The target was a 4-vinyl reductase 4VR domain-containing protein from Methanosarcinales.

Target sequence: MNGTECDVNSIGFSCPALVAAVAEVSHVRFRDARVLFDPIIKEAARIWLQGSKIDTSKNFDRLEDVITRFVESMPDPPDLTMTTAPGGAVKLVIGNTCPFWSACQIMNEKIGVIEGCAEAITLLQVIDQMWQSGESLTYEFQPAQRRGRACTIYIGTVEQILLNQEYQSLYNS

Starting minibinder: NMTEKEKIEELKKRLEKILEEVLDQEPLKRMAELALKYLDEIEESEEDDEELAKKIIKADGIPSRIQAYKELLAGQ

The predicted pose of the binder on its target:
């Protein structure tokens, strides 16, 4: 890649070249993109939300309402399907309208793997700020393996993710 | 055919260029700064990679996949 410029979309830190470079640094250092990717992306989301006009007061009891409110508050919301996975985690299916779609393409080209999901991390930061429960949540995901396929994201407690039989089947296929 | 050191230096140059382009955009600036910080620490640190990874994971508030599994087993 010769030189880069940062284009962002409705998520004001979604610069594809930079997001992918964060994953590259983590991959080089730790052979695991999520070690640095997750905390760096979460900090960017925190700063972006702090400077945004999005109301992040803790107003919601239900996790699904938090996610819906956030997605609907975006000027160009992604086409996202939300359901409940086995074990209770929230399941999100999102295709090429994902704000980080291009970043994941660069990440795959540069390091051959997509090991972190910036969309999920952004949602976790939104949840931290808007959801009244305060339960500690994590994410897992299955990135698109071929063009035109959707990513599947699971958000829930550690237990909900690890009891998710659908994730185990999808991950192993 | 690039060596490991050449790959790190190319990545550093890319990140430095990006940082100059995003200085007025606080979340982007912070991302680039943190990425460069950890890249520089790779080049200069003799600290064990595993111990550094544990410190970072502990601080981020998102359980890693491995840590999440260990926590589930401990709760059973």
């Amino acid at each position: 890649m010769n030189g880069t410029e940062c284009d962002v979309n409705s998520i004001g830190f979604s610069c594809p070249a930079l997001v992918a470079a964060v994953a590259e640094v983590s991959h080089v250092r730790f052979r695991d993109a999520r070690v640095l990717f997750d905390p760096i992306i979460k900090e960017a989301a925190r700063i972006w939300l702090q400077g945004s006009k999005i109301d992040t007061s803790k107003n919601f009891d239900r996790l699904e309402d938090v996610i819906t409110r956030f997605v609907e508050s975006m000027p160009d919301p992604p086409d996202l399907t939300m359901t409940t996975a086995p074990g209770g985690a929230v399941k999100l299916v999102i295709g090429n309208t994902c704000p980080f779609w291009s970043a994941c393409q660069i990440m795959n080209e540069k390091i051959g793997v997509i090991e972190g999901c910036a969309e999920a991390i952004t949602l976790l930061q939104v949840i931290d700020q808007m959801w009244q429960s305060g339960e500690s949540l994590t994410y897992e995901f299955q990135p698109a393996q071929r063009r035109g396929r959707a990513c599947t994201i699971y958000i829930g407690t550690v237990e909900q993710i690890l009891l998710n039989q659908e994730y185990q089947s999808l991950y192993n296929s | 055919n690039m060596t490991e050191k050449e790959k790190i230096e190319e990545l550093k140059k890319r990140l430095e260029k990006i940082l100059e382009e995003v200085l007025d955009q606080e979340p982007l600036k912070r991302m680039a700064e943190l990425a460069l910080k950890y890249l520089d620490e790779i080049e200069e640190s003799e600290e064990d990679d595993e111990e550094l990874a544990k410190k970072i994971i502990k601080a981020d508030g998102i359980p890693s996949r491995i840590q999440a599994y260990k926590e589930l087993l401990a709760g059973q």

Nothing was measured in the lab: every structure and outcome here is a computed prediction.

Round 1 tried D60V+R65P, and the binder's predicted hold on the target was essentially unchanged. Valine at 60 in helix 3 touched target P39, as aspartate had. Proline at 65 in helix 4 removed a positive charge near target R34 and traded contact with target E140 for T138 and I161. The starting sequence remained the working design.

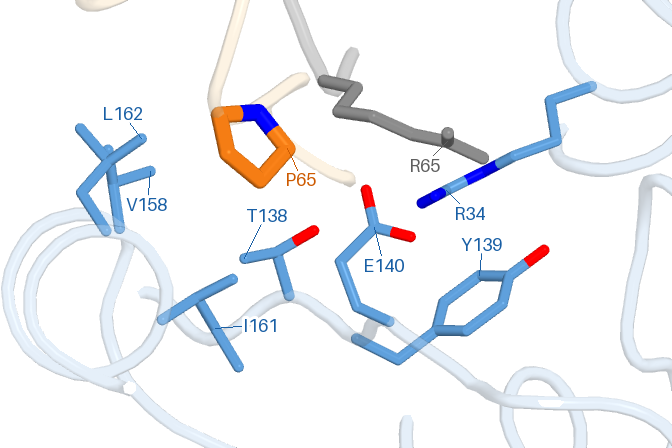
R65P near target R34, T138, E140 and I161, with the old side chain gray, the new one orange and target residues blue. Only one of the repeated predictions is pictured each time, with dashes for its possible hydrogen bonds; some don't hold up in repeat predictions, and the text doesn't count them.

Round 2 applied L15I+Y38F, and predicted binding was maintained. Isoleucine in helix 1 kept leucine's contact with target A21. In helix 2, F38 stayed against target L36 and added I40, suggesting that this greasy patch had no need of the tyrosine hydroxyl. Neither change was kept.

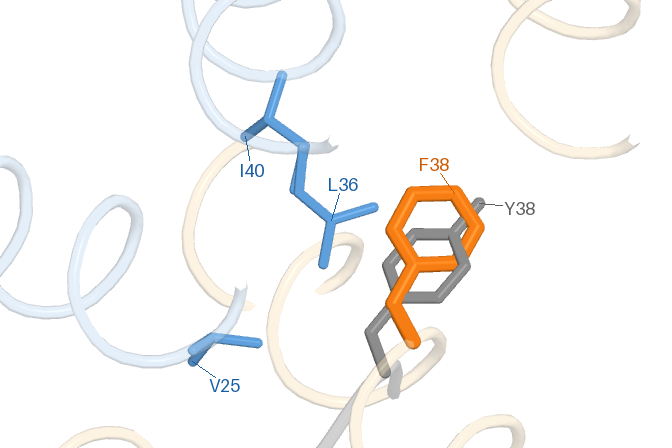
Y38F beside target V25, L36 and I40.

Round 3, L52F+I62F, came out as a predicted improvement. F52 in helix 3 lay against target F30, as leucine had, now pairing two aromatic rings. In the following loop, I62 had touched target K42 and L124, whereas F62 met D38, L124 and Y139. Larger hydrophobic faces may have filled these sites better, though neither change was tested alone. This became the working design.

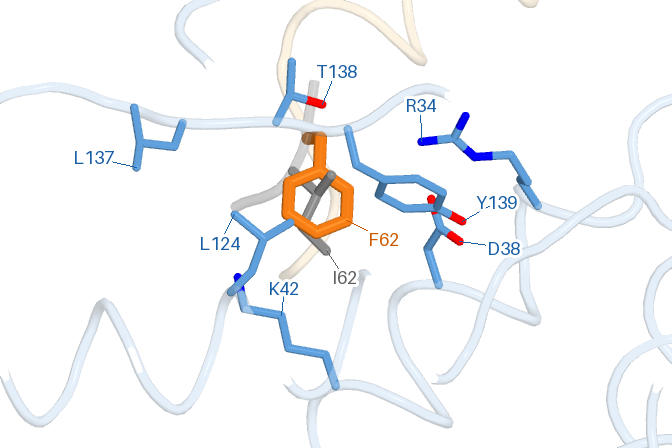
I62F among target D38, K42, L124 and Y139.

Round 4 looked at E21H+Y69F. The predicted call was no real effect on binding. E21 in helix 1 had only grazed target N2, E5 and C6, and histidine made no lasting contact. Position 69 in helix 4 stayed clear of the target with either ring. Both changes were dropped.

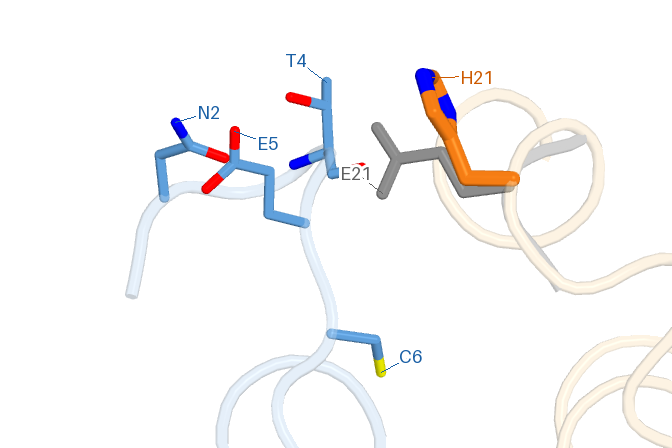
E21H near target N2, E5 and C6.

In round 5, with F62I+Y69L, the modelled hold stayed about the same. The restored isoleucine kept target D38 and L124 and exchanged Y139 for K42 and T138, while position 69 remained out of contact. The ring at 62 therefore seemed dispensable, and an unlikely sole source of round 3's gain. The working design retained F62 and Y69.

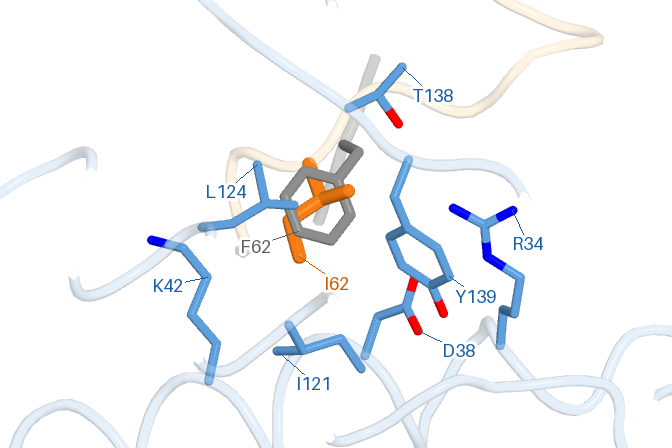
F62I among target D38, K42, L124, T138 and Y139.

With L15Q+A35D applied in round 6, predicted binding was greatly reduced. The variant could not be placed reliably on the target, so its contacts were unknown. L15 had rested on target A21, and A35 in helix 2 had sat just within reach of target V22, V25 and I40. Burying polar groups in this hydrophobic region, especially a charged aspartate, would plausibly be costly, but the two effects could not be separated. The pair was discarded.

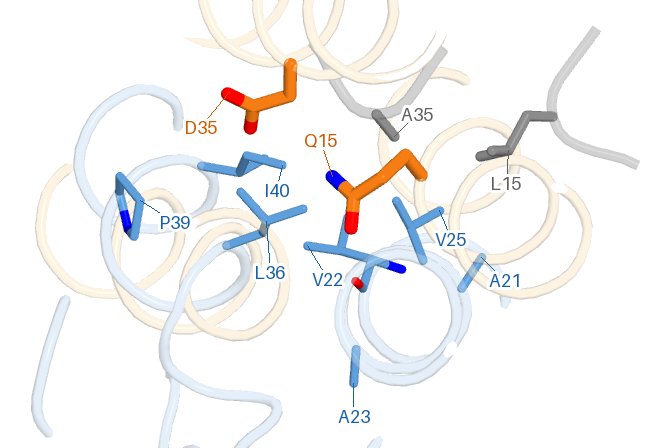
A35D and L15Q laid onto the earlier design's pose, near target A21, V22, V25 and I40.

Round 7, E21L+E47D, amounted to a neutral change in predicted binding. Leucine at 21, like histidine, lost glutamate's faint contacts and found no stable partner. D47, in the loop between helices 2 and 3, brushed target R29, where glutamate had made no steady contact. Neither was carried forward.

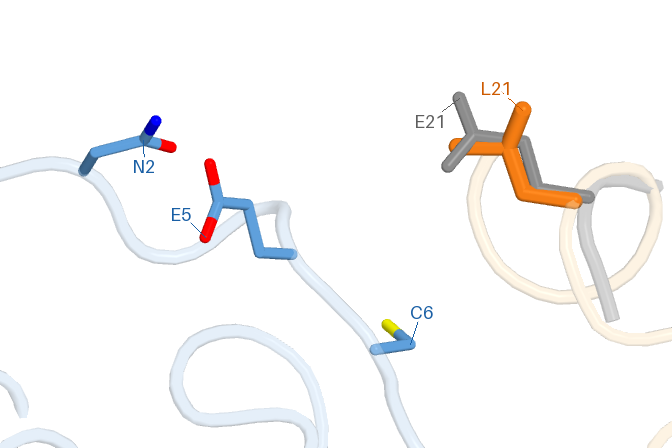
E21L near target N2, E5 and C6.

Round 8 examined E4I+R14S, both in helix 1, and the prediction was little effect on binding. Isoleucine touched target V28 more lightly than glutamate had. Serine gave up R14's salt bridge to target E24, but also removed a positive charge near target K110, so attraction and repulsion may have cancelled. The working design stood.

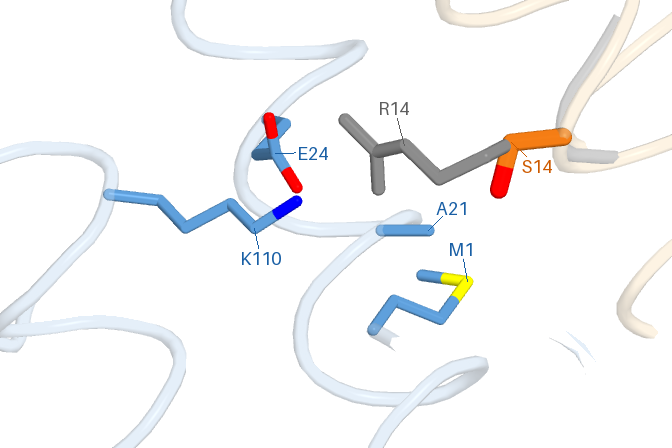
R14S near target E24 and K110.

In round 9's A32P+F52M variant, the computed hold was about level. Proline in helix 2 kept alanine's contact with target L18, despite its tendency to strain helices. Methionine still covered target F30, suggesting that an aromatic ring at 52 was not essential. Both changes were set aside.

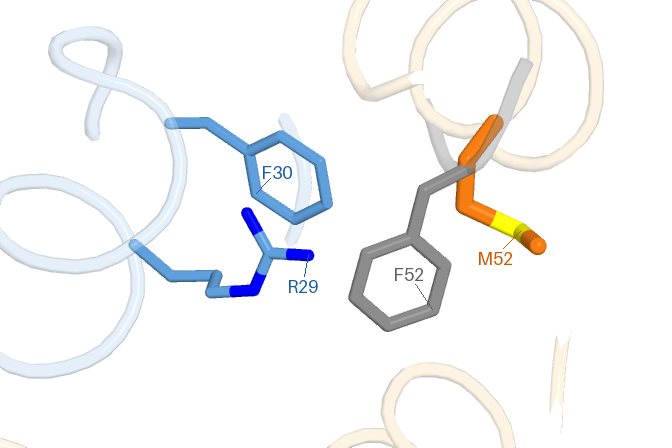
F52M beside target R29 and F30.

With E47D+L72I in round 10, binding was predicted to be maintained. Neither loop position 47 nor position 72 in helix 4 touched the target steadily, before or after, which probably explained why these conservative swaps mattered so little. They were not kept.

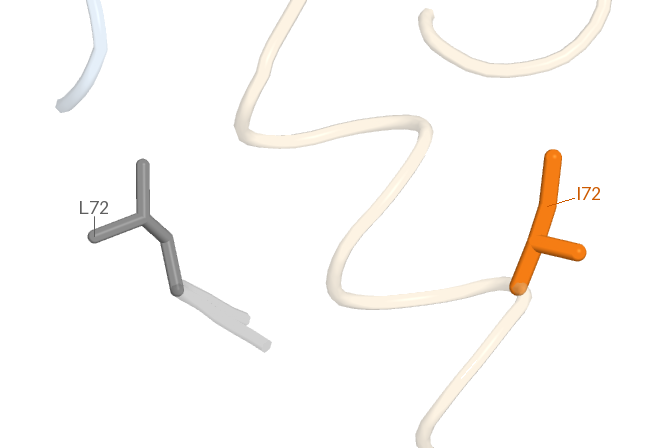
L72I with the old binder laid onto the new pose and no target residue close enough to draw.

Round 11, E4K+E71D, was a predicted improvement. Lysine kept glutamate's contact with target V28 but brought a like charge near target R29, and position 71 in helix 4 remained off the interface. Those contacts did not explain the gain. Elsewhere, binder K7 formed a salt bridge with target E24, S45 made a backbone hydrogen bond to target R29, and I56 regained target F30, so the binder may have settled differently. This became the working design.

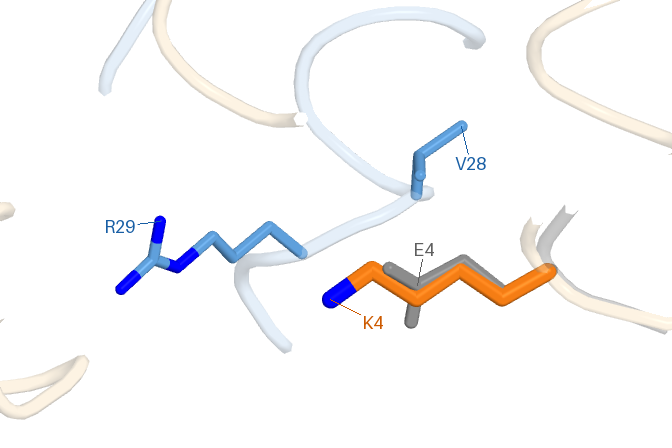
E4K beside target V28 and R29.

Round 12 looked at M31A+P63A, and the predicted call was reduced binding. M31 had reached from helix 2 into a hydrophobic patch of target F13, L18, V19, V22 and A44, whereas alanine only skimmed L18, I40 and A44. Loop residue P63 had lain against target S136, L137, T138 and V158, with a backbone hydrogen bond to T138, and alanine held none of these. Either loss could have accounted for the decline, and both original residues stayed.

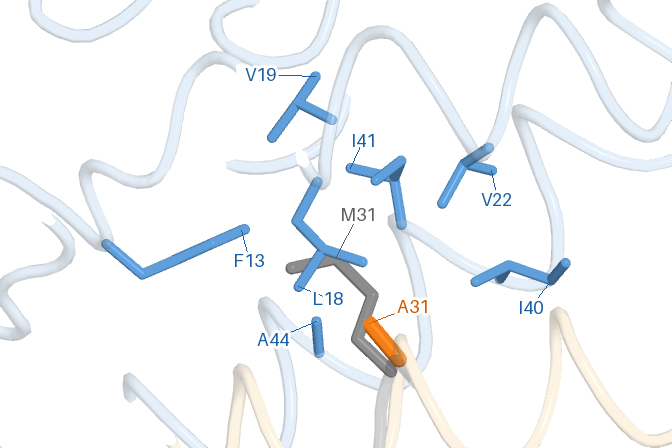
M31A facing target F13, L18, V19, V22 and A44.

In round 13, A53G+S64K left the modelled hold weaker. A53 in helix 3 had fitted against target F30 and V35, which glycine scarcely reached. Loop position 64 only grazed target T138 as either serine or lysine. Backbone hydrogen bonds from binder I42 and S45 to target R29, and from P63 to target T138, also disappeared. Losing a methyl group and loosening the helix offered one explanation, though lysine could have contributed. The pair was rejected.

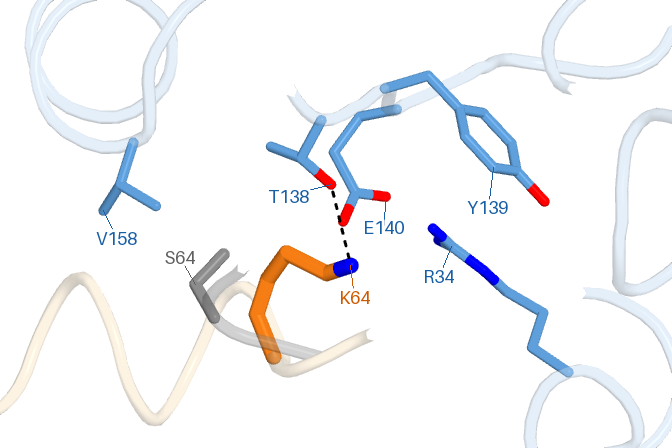
S64K near target R34, T138 and E140.

With R14H+L28W in round 14, predicted binding was reduced. Histidine lost the salt bridge to target E24 and only brushed target A17 and A21. In helix 2, tryptophan kept leucine's contacts with target V8, F13 and L18, added C6 and C15, and hydrogen-bonded to the F13 backbone. However, binder K7 lost target E24 and M31 lost target V22. Since R14S had been tolerated earlier, the bulky ring may have shifted the fit, but this was not isolated. Neither change was adopted.

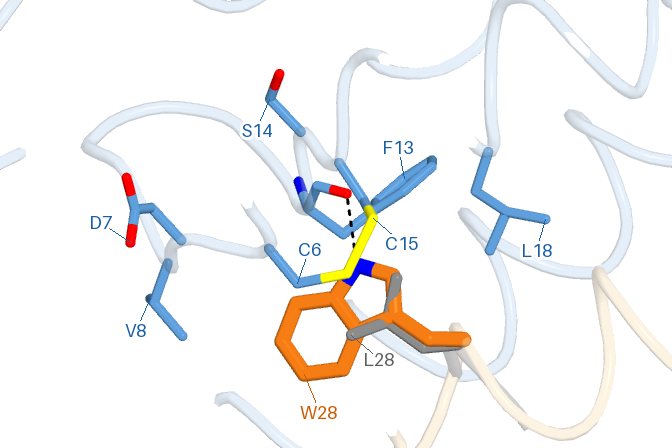
L28W among target C6, V8, F13, C15 and L18.

Round 15, V22A+D49N, was a large predicted setback. Binder loop residue V22 had lightly touched target C6, and alanine lost that contact. In helix 3, uncharged N49 replaced the salt bridge to target R29 with a hydrogen bond to its backbone. Binder K7, M31 and A32 also lost target E24, V22 and L18, respectively. The missing charge pair was a plausible cause, although the smaller loop residue could also have unsettled the binder. The working design was left as it was.

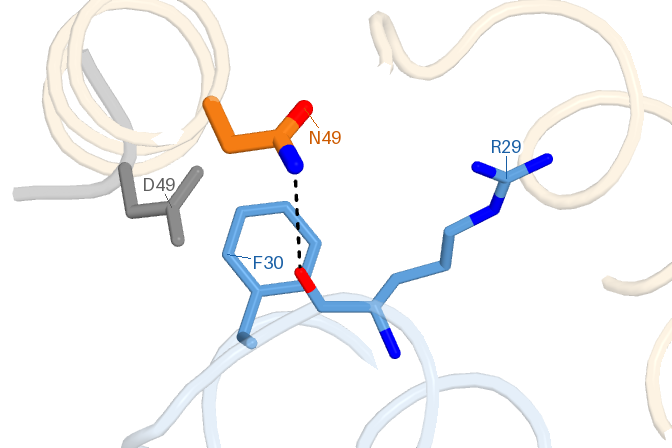
D49N beside target R29 and F30.

The best design was that of round 11, carrying E4K+L52F+I62F+E71D. Its interface was modelled with confidence, and its predicted binding was far better than the start's.

Final sequence: NMTKKEKIEELKKRLEKILEEVLDQEPLKRMAELALKYLDEIEESEEDDEEFAKKIIKADGFPSRIQAYKDLLAGQ

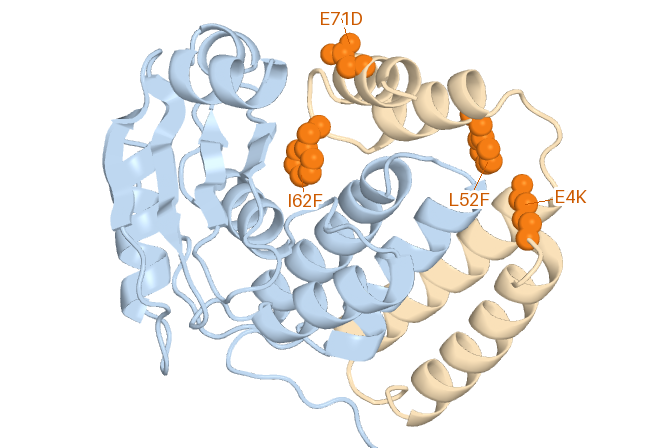
The final complex, with the target pale blue, the binder pale orange and side chains that differ from the start as orange spheres.

The predictions favored a broad hydrophobic interface with polar anchors, although paired changes left each position's role an inference. On helix 2, they favored leucine at 28, a long nonpolar side chain at 31 and alanine at 35, facing the target surface around F13, L18, V22 and I40. Position 15 accepted leucine or isoleucine. Target F30 and V35 suited a large hydrophobic residue at 52, backed by A53 and I56. In the next loop, phenylalanine or isoleucine at 62 covered target L124, and P63 lay along the strand at target T138. The favored polar contacts were binder D49 and nearby backbone groups with target R29, and binder K7 with target E24. Lysine at 4 and aspartate at 71 helped as a pair, while positions 21, 47, 69 and 72 tolerated the swaps tried.

The predictions argued against polar residues at 15 and 35 together, and against pairs that trimmed M31, P63 or A53, enlarged L28 to tryptophan, or shrank V22 while neutralizing D49.